Designing a nanobody against ketohydroxyglutarate aldolase

Target, ketohydroxyglutarate aldolase from Actinophytocola xanthii: MERVTVTIEDGADFSTVVEALRRAGFTVAEPLETLGVVTGTVERDALASLSAVPGVSDVERQYEIQLPPPDAPVQ

Starting nanobody, numbered sequentially along the chain: QVQLQESGGGLVQPGGSLRLSCAASGLLSTILLAGWFRQAPGKEREFVAMILPRYGRTDYADSVKGRFTISRDNGKNTVYLQMDSLKPEDTAVYYCAALPRGSVSSFGEEGFASWGQGTQVTVSS

All structures and outcomes here were computed predictions, and none was measured by experiment.

1. With F to I at binder position 107, predicted binding deteriorated sharply relative to the starting design, the initial running best. F107, in CDR3, had rested against target E30, P31, L32, V37 and T39, with a backbone hydrogen bond to E30. The mutant could not be placed reliably, perhaps because isoleucine, which branches next to the backbone, fitted this patch poorly. It was dropped.

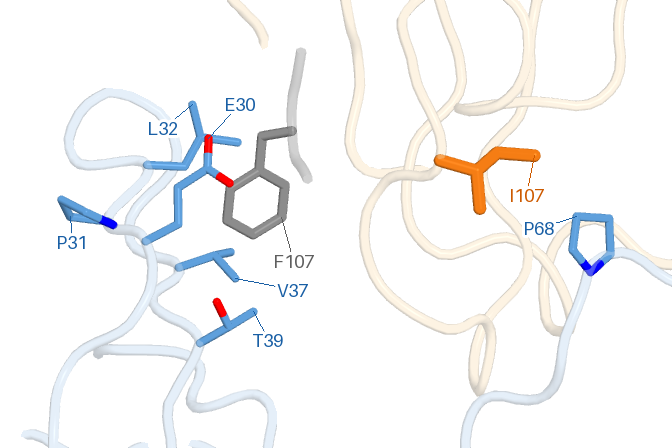
F to I at position 107, overlaid on the earlier pose, with the old side chain gray, the new one orange and target residues, including L32 and V37, blue. Only one of the repeated predictions is pictured each time, with dashes for its possible hydrogen bonds; only those that persist from model to model count as bonds in the text.

2. After R to S at position 57, S to H at 103 and S to Y at 105, modelled binding moved steeply downward, and the design was discarded. R57, in CDR2, had formed a salt bridge with target D10 and hydrogen bonds to the backbone of target I8 and L35, while both CDR3 serines only grazed the target. Losing arginine's reach and charge was a plausible cause, though not an isolated one.

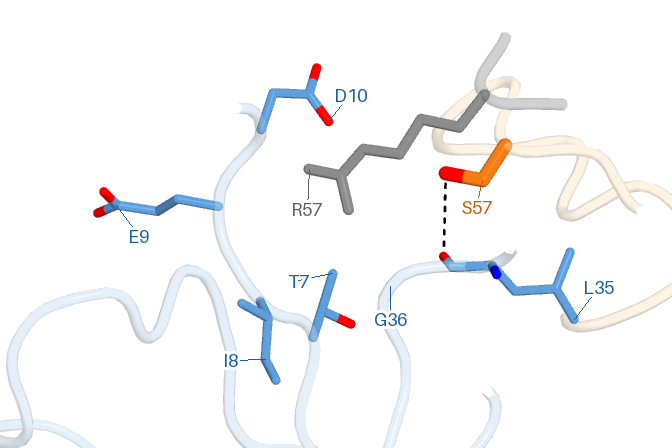
R to S at position 57, near target I8, D10 and L35.

3. Against the running best, D to R at position 59 was predicted to make a far poorer binder. D59, in CDR2, had hydrogen-bonded to target T34 and lain against T34 and L35. No dependable pose emerged with arginine, which was probably too long for this site, so aspartate stayed.

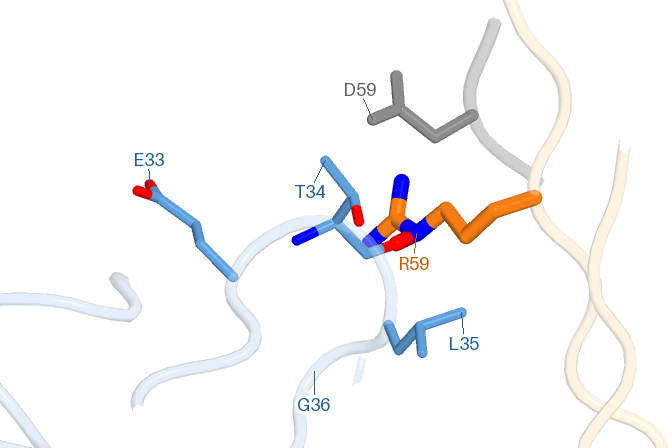
D to R at position 59, beside target T34 and L35.

4. Together, L to Y at position 33, Y to L at 55 and T to Y at 58 greatly weakened predicted binding and were rejected. Binder Y55 had leaned on target T7, while binder L33 and T58 had brushed target L35. Two new rings might have crowded that leucine, but the uncertain structure left this open.

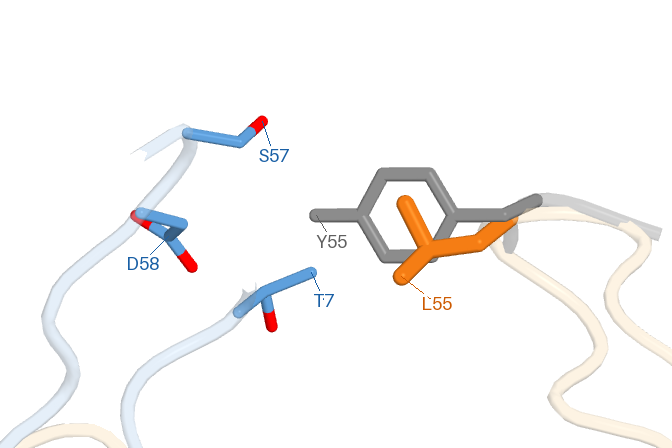
Y to L at position 55, overlaid on the earlier pose near target T7, S57 and D58.

5. The form with L to Y at position 52, V to M at 104, S to K at 105 and S to A at 106 performed far worse in prediction than the running best. Binder L52 had covered target L35 and V37, and binder V104 had met target T39, with backbone hydrogen bonds to target R3 and Q62. Larger side chains may have disturbed both sites. None was kept.

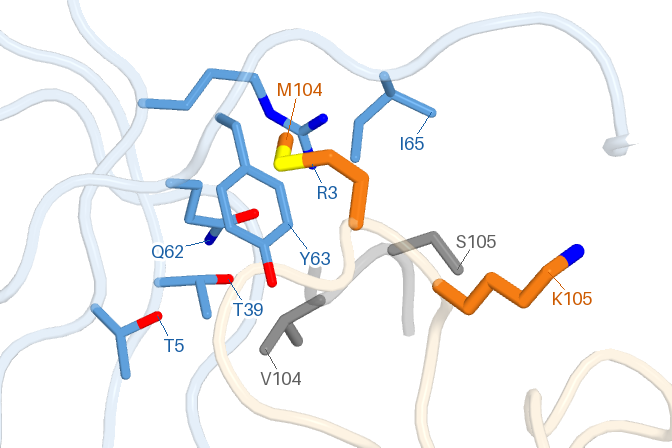
V to M at position 104 and S to K at 105, overlaid on the earlier pose near target R3, T39 and Q62.

6. With G to I at position 102, computed binding deteriorated severely, so glycine was retained. G102, in CDR3, had shared a backbone-to-backbone hydrogen bond with target Y63. Such pairing brings two chains close together, and a branched side chain probably obstructed the approach or changed the loop's shape.

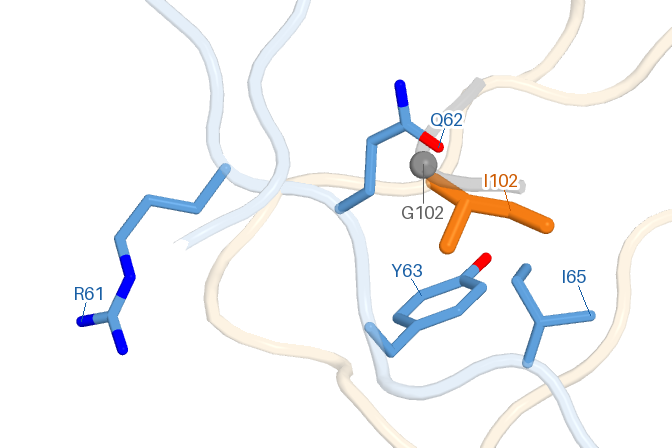
G to I at position 102, overlaid on the earlier pose near target Q62 and Y63.

7. After L to I at position 33, R to S at 54, R to M at 57 and G to A at 102, modelled binding fell far below the running best. Binder R54 and R57 had formed salt bridges with target D58 and D10, which neutral replacements could not supply, and alanine added bulk beside target Y63. The design was set aside with no single cause established.

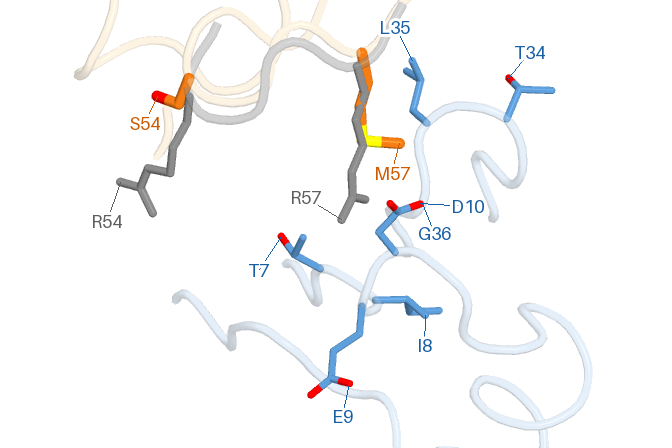
R to M at position 57 and R to S at 54, near target T7, D10 and L35.

8. R to H at position 101, G to I at 102 and S to H at 106 were predicted to leave a much poorer binder and were dropped. Binder R101 had paired with the negative charge of target E60, a role poorly suited to shorter, mostly neutral histidine. However, design 6 suggested that the mutation at 102 could explain the loss alone.

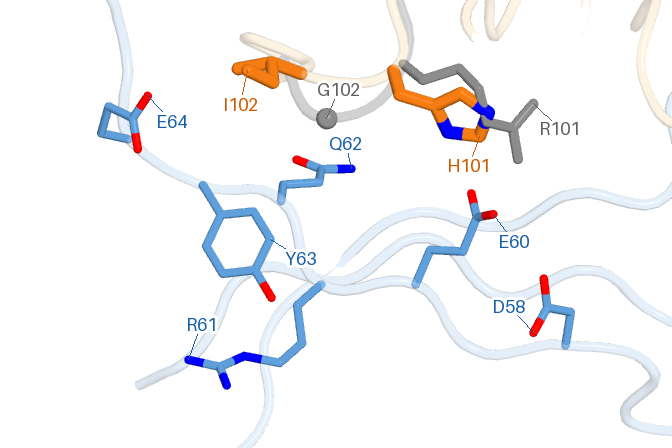
G to I at position 102 and R to H at 101, near target E60 and Y63.

9. F to Y at position 107 strongly weakened predicted binding and was not adopted. Tyrosine added only a hydroxyl, yet no trustworthy pose remained. The largely nonpolar patch around target L32 and V37 may have lacked either room or a hydrogen-bond partner for that group.

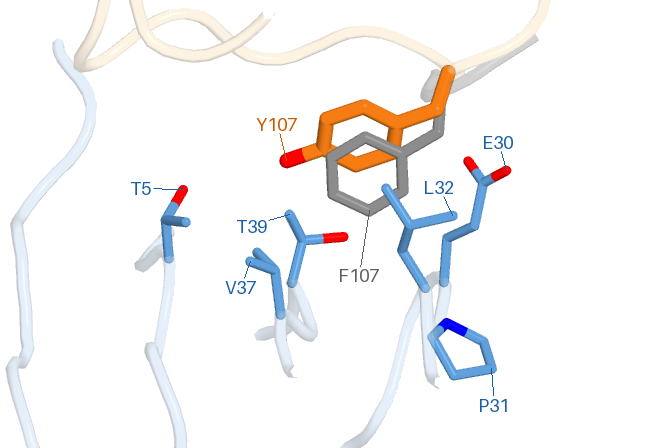
F to Y at position 107, overlaid on the earlier pose near target L32, V37 and T39.

10. The form with L to M at position 33, D to E at 59 and S to P at 106 was predicted to perform far worse than the running best, which stood. Lengthening binder D59 could have spoiled its hydrogen bond to target T34, and proline could have distorted the loop beside binder F107. These possibilities were not separated.

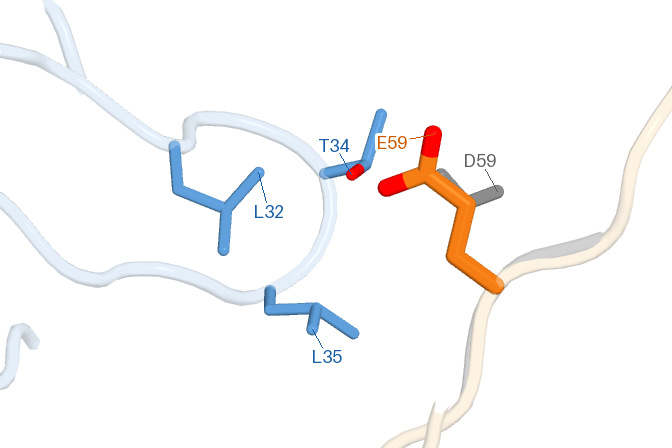
D to E at position 59, overlaid on the earlier pose near target T34 and L35.

11. With L to I at position 33 alone, predicted binding improved, and this became the running best. In CDR1, L33 had only skimmed target L32 and L35, whereas I33 settled against L35. Moving the branch point apparently made a better hydrophobic fit. The same mutation had appeared in design 7, showing that a poor combination could conceal a useful change.

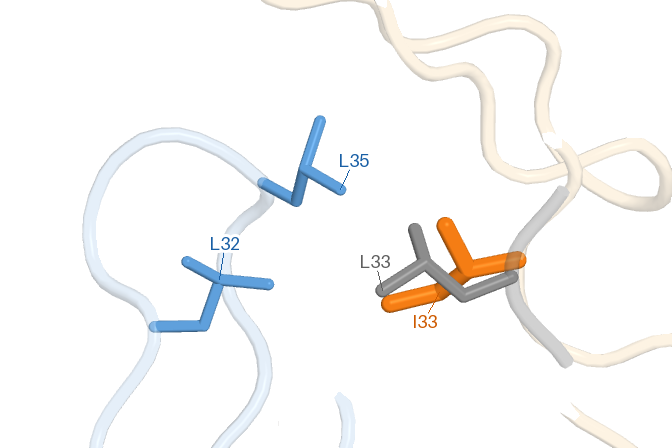
L to I at position 33, beside target L32 and L35.

12. After Y to S at position 55, S to R at 106 and F to Y at 107, modelled binding dropped far below the new running best. Serine removed the binder ring that had lain on target T7, and tyrosine at 107 had already been damaging alone, making it a likely contributor. The set was discarded.

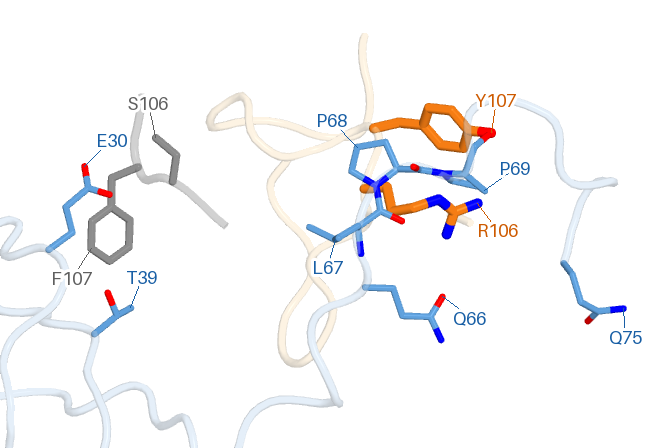
F to Y at position 107 and S to R at 106, overlaid on the earlier pose near target E30, T39 and P68.

13. Following Y to N at position 55, G to V at 102, S to Y at 105 and F to L at 107, predicted binding was greatly reduced, and none was carried forward. With no credible pose, new contacts could not be read. As in design 6, a branched residue at binder position 102 may have disrupted the pairing with target Y63.

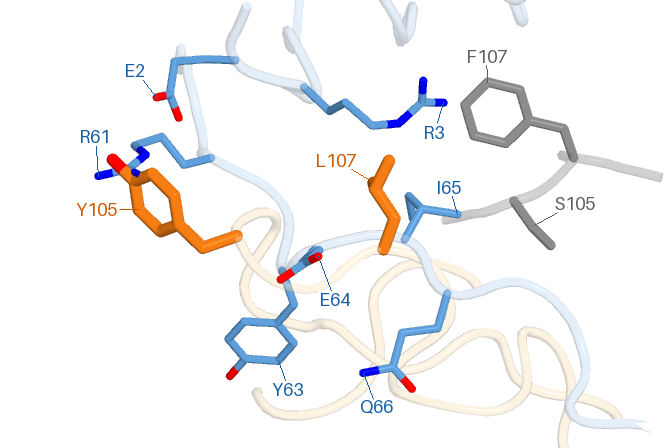
F to L at position 107 and S to Y at 105, overlaid on the earlier pose near target R3, Y63 and I65.

14. Against the running best, I to V at position 33 was predicted to give a far poorer binder. Binder I33 had reached target L35, but valine, one carbon smaller, held no lasting contact with the target. Branching alone thus seemed insufficient without the length to span the gap, and isoleucine stayed.

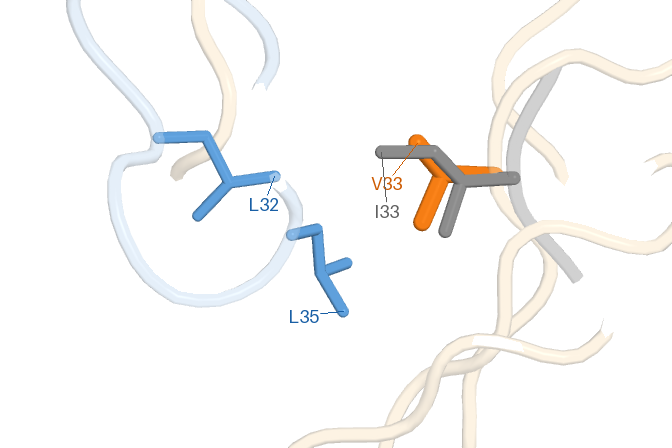
I to V at position 33, beside target L32 and L35.

15. D to N at position 59, S to F at 103 and F to L at 107 left predicted binding about as it was, so the running best stood. Binder N59 preserved the hydrogen bond to target T34, and L107 kept phenylalanine's contacts except target P31. Binder F103 gained target I65 and binder L32 gained target T5, while binder M50 lost target L32. Neither a charge at 59 nor a ring at 107 appeared essential here, although gains may have offset losses.

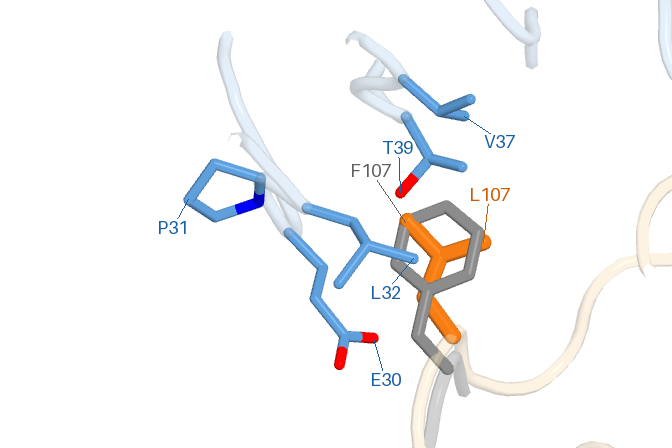
F to L at position 107, near target P31, L32 and V37.

16. The form with Y to K at position 55, L to I at 99, S to R at 103 and G to K at 108 performed better in prediction and became the running best. Binder K55 traded contact with target T7 for a hydrogen bond to target S57. Binder R103 lay against target Y63 and made a backbone hydrogen bond to Q62, which serine had scarcely reached. Target E30 gained a salt bridge from binder K108 and a hydrogen bond from binder S106. Binder I99 made no steady contact, and binder R57 lost its packing against target D10. Added positive charge plausibly suited this acidic surface, but no mutation could be credited alone.

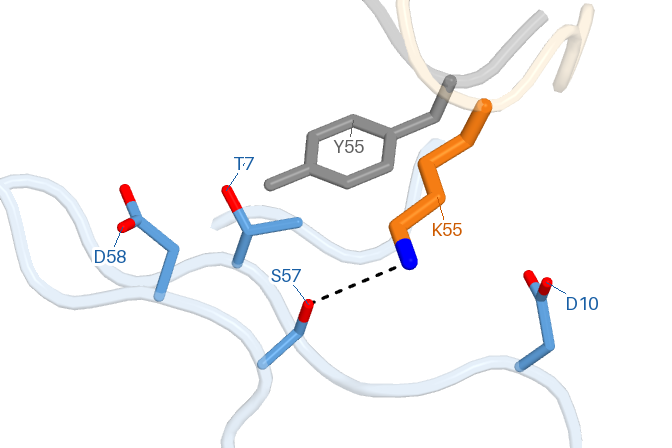
Y to K at position 55, near target T7, S57 and D58.

17. With P to V at position 53, R to S at 54 and A to I at 113, computed binding improved, giving a new running best. Binder positions 53 and 113 had no stable target contact before or after. Binder R54 had by then only grazed target D58, and S54 merely brushed target T7, against which binder K55 now rested. CDR2 may have shifted, but the contacts did not clearly explain the gain.

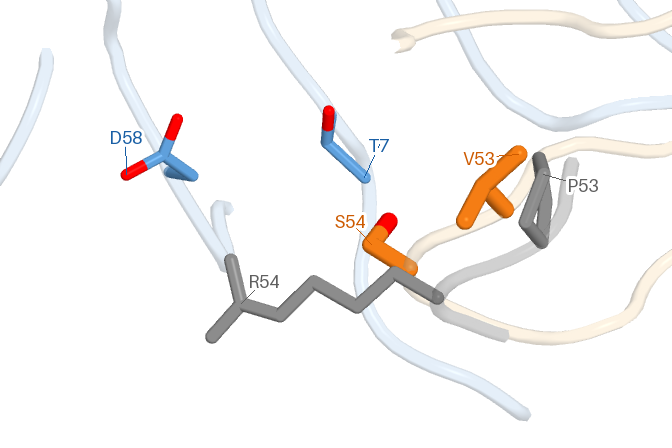
R to S at position 54 and P to V at 53, near target T7 and D58.

18. After F to E at position 107, modelled binding moved sharply downward, and phenylalanine was kept. Its ring had by then also reached target V38. Glutamate gave no reliable pose, plausibly because it put a negative charge on a nonpolar patch next to the like charge of target E30.

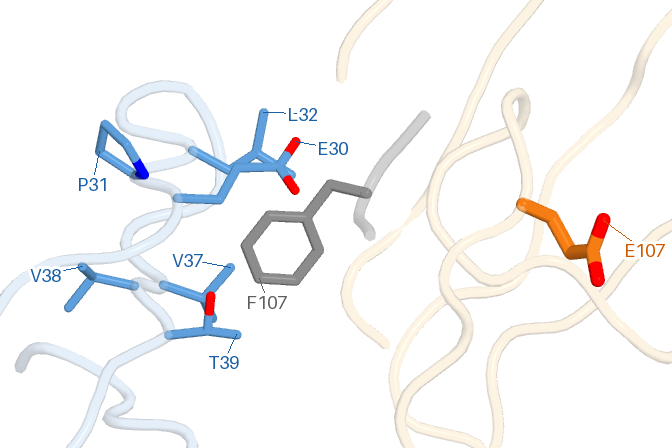
F to E at position 107, overlaid on the earlier pose near target E30, L32 and V37.

19. Following I to R at position 33, R to L at 57, G to T at 102 and F to L at 107, predicted binding was heavily reduced, and the design was rejected. It placed a charge by target L35, removed the salt bridge to target D10 and added bulk near target Y63. Any of these could have contributed, whereas leucine at 107 had been tolerated in design 15.

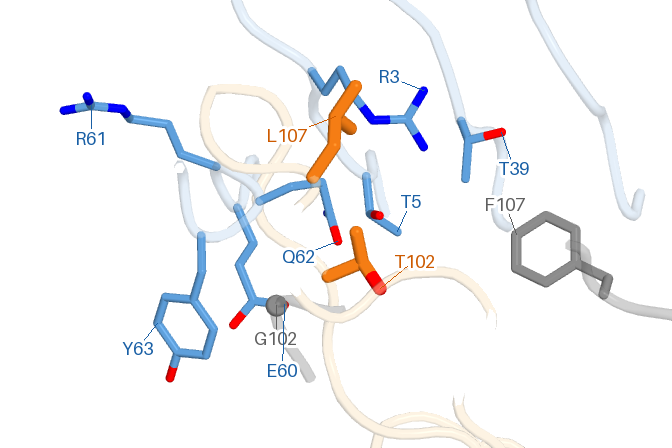
F to L at position 107 and G to T at 102, overlaid on the earlier pose near target T39, E60 and Y63.

Design 17 was the best overall, with a confidently modelled interface and far better predicted binding than the start. It carried the new residues I33, V53, S54, K55, I99, R103, K108 and I113.

Final sequence: QVQLQESGGGLVQPGGSLRLSCAASGLLSTILIAGWFRQAPGKEREFVAMILVSKGRTDYADSVKGRFTISRDNGKNTVYLQMDSLKPEDTAVYYCAAIPRGRVSSFKEEGFISWGQGTQVTVSS

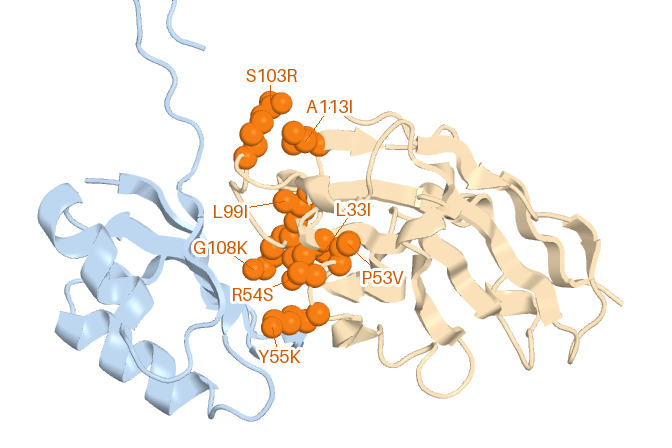
The final complex, with the target pale blue, the binder pale orange and side chains that differ from the start as orange spheres.

The predictions favored hydrophobic cover for target L32, L35 and V37, supplied by binder I33, M50, L52 and F107. Isoleucine outperformed leucine and valine at 33. At 107, isoleucine, tyrosine and glutamate were each strongly disfavored, while leucine was tolerated in one combination. Backbone hydrogen bonds from binder positions 102 to 104 held the stretch around target Q62 and Y63, and every design that replaced G102 fared badly.

Around these contacts, the predictions favored long, positive side chains facing target acids: binder R57 at D10, R101 at D58 and E60, and K108 at E30, the last introduced together with K55 and R103. At binder position 59, they favored a short hydrogen-bonding partner for target T34, aspartate or possibly asparagine, and argued against arginine.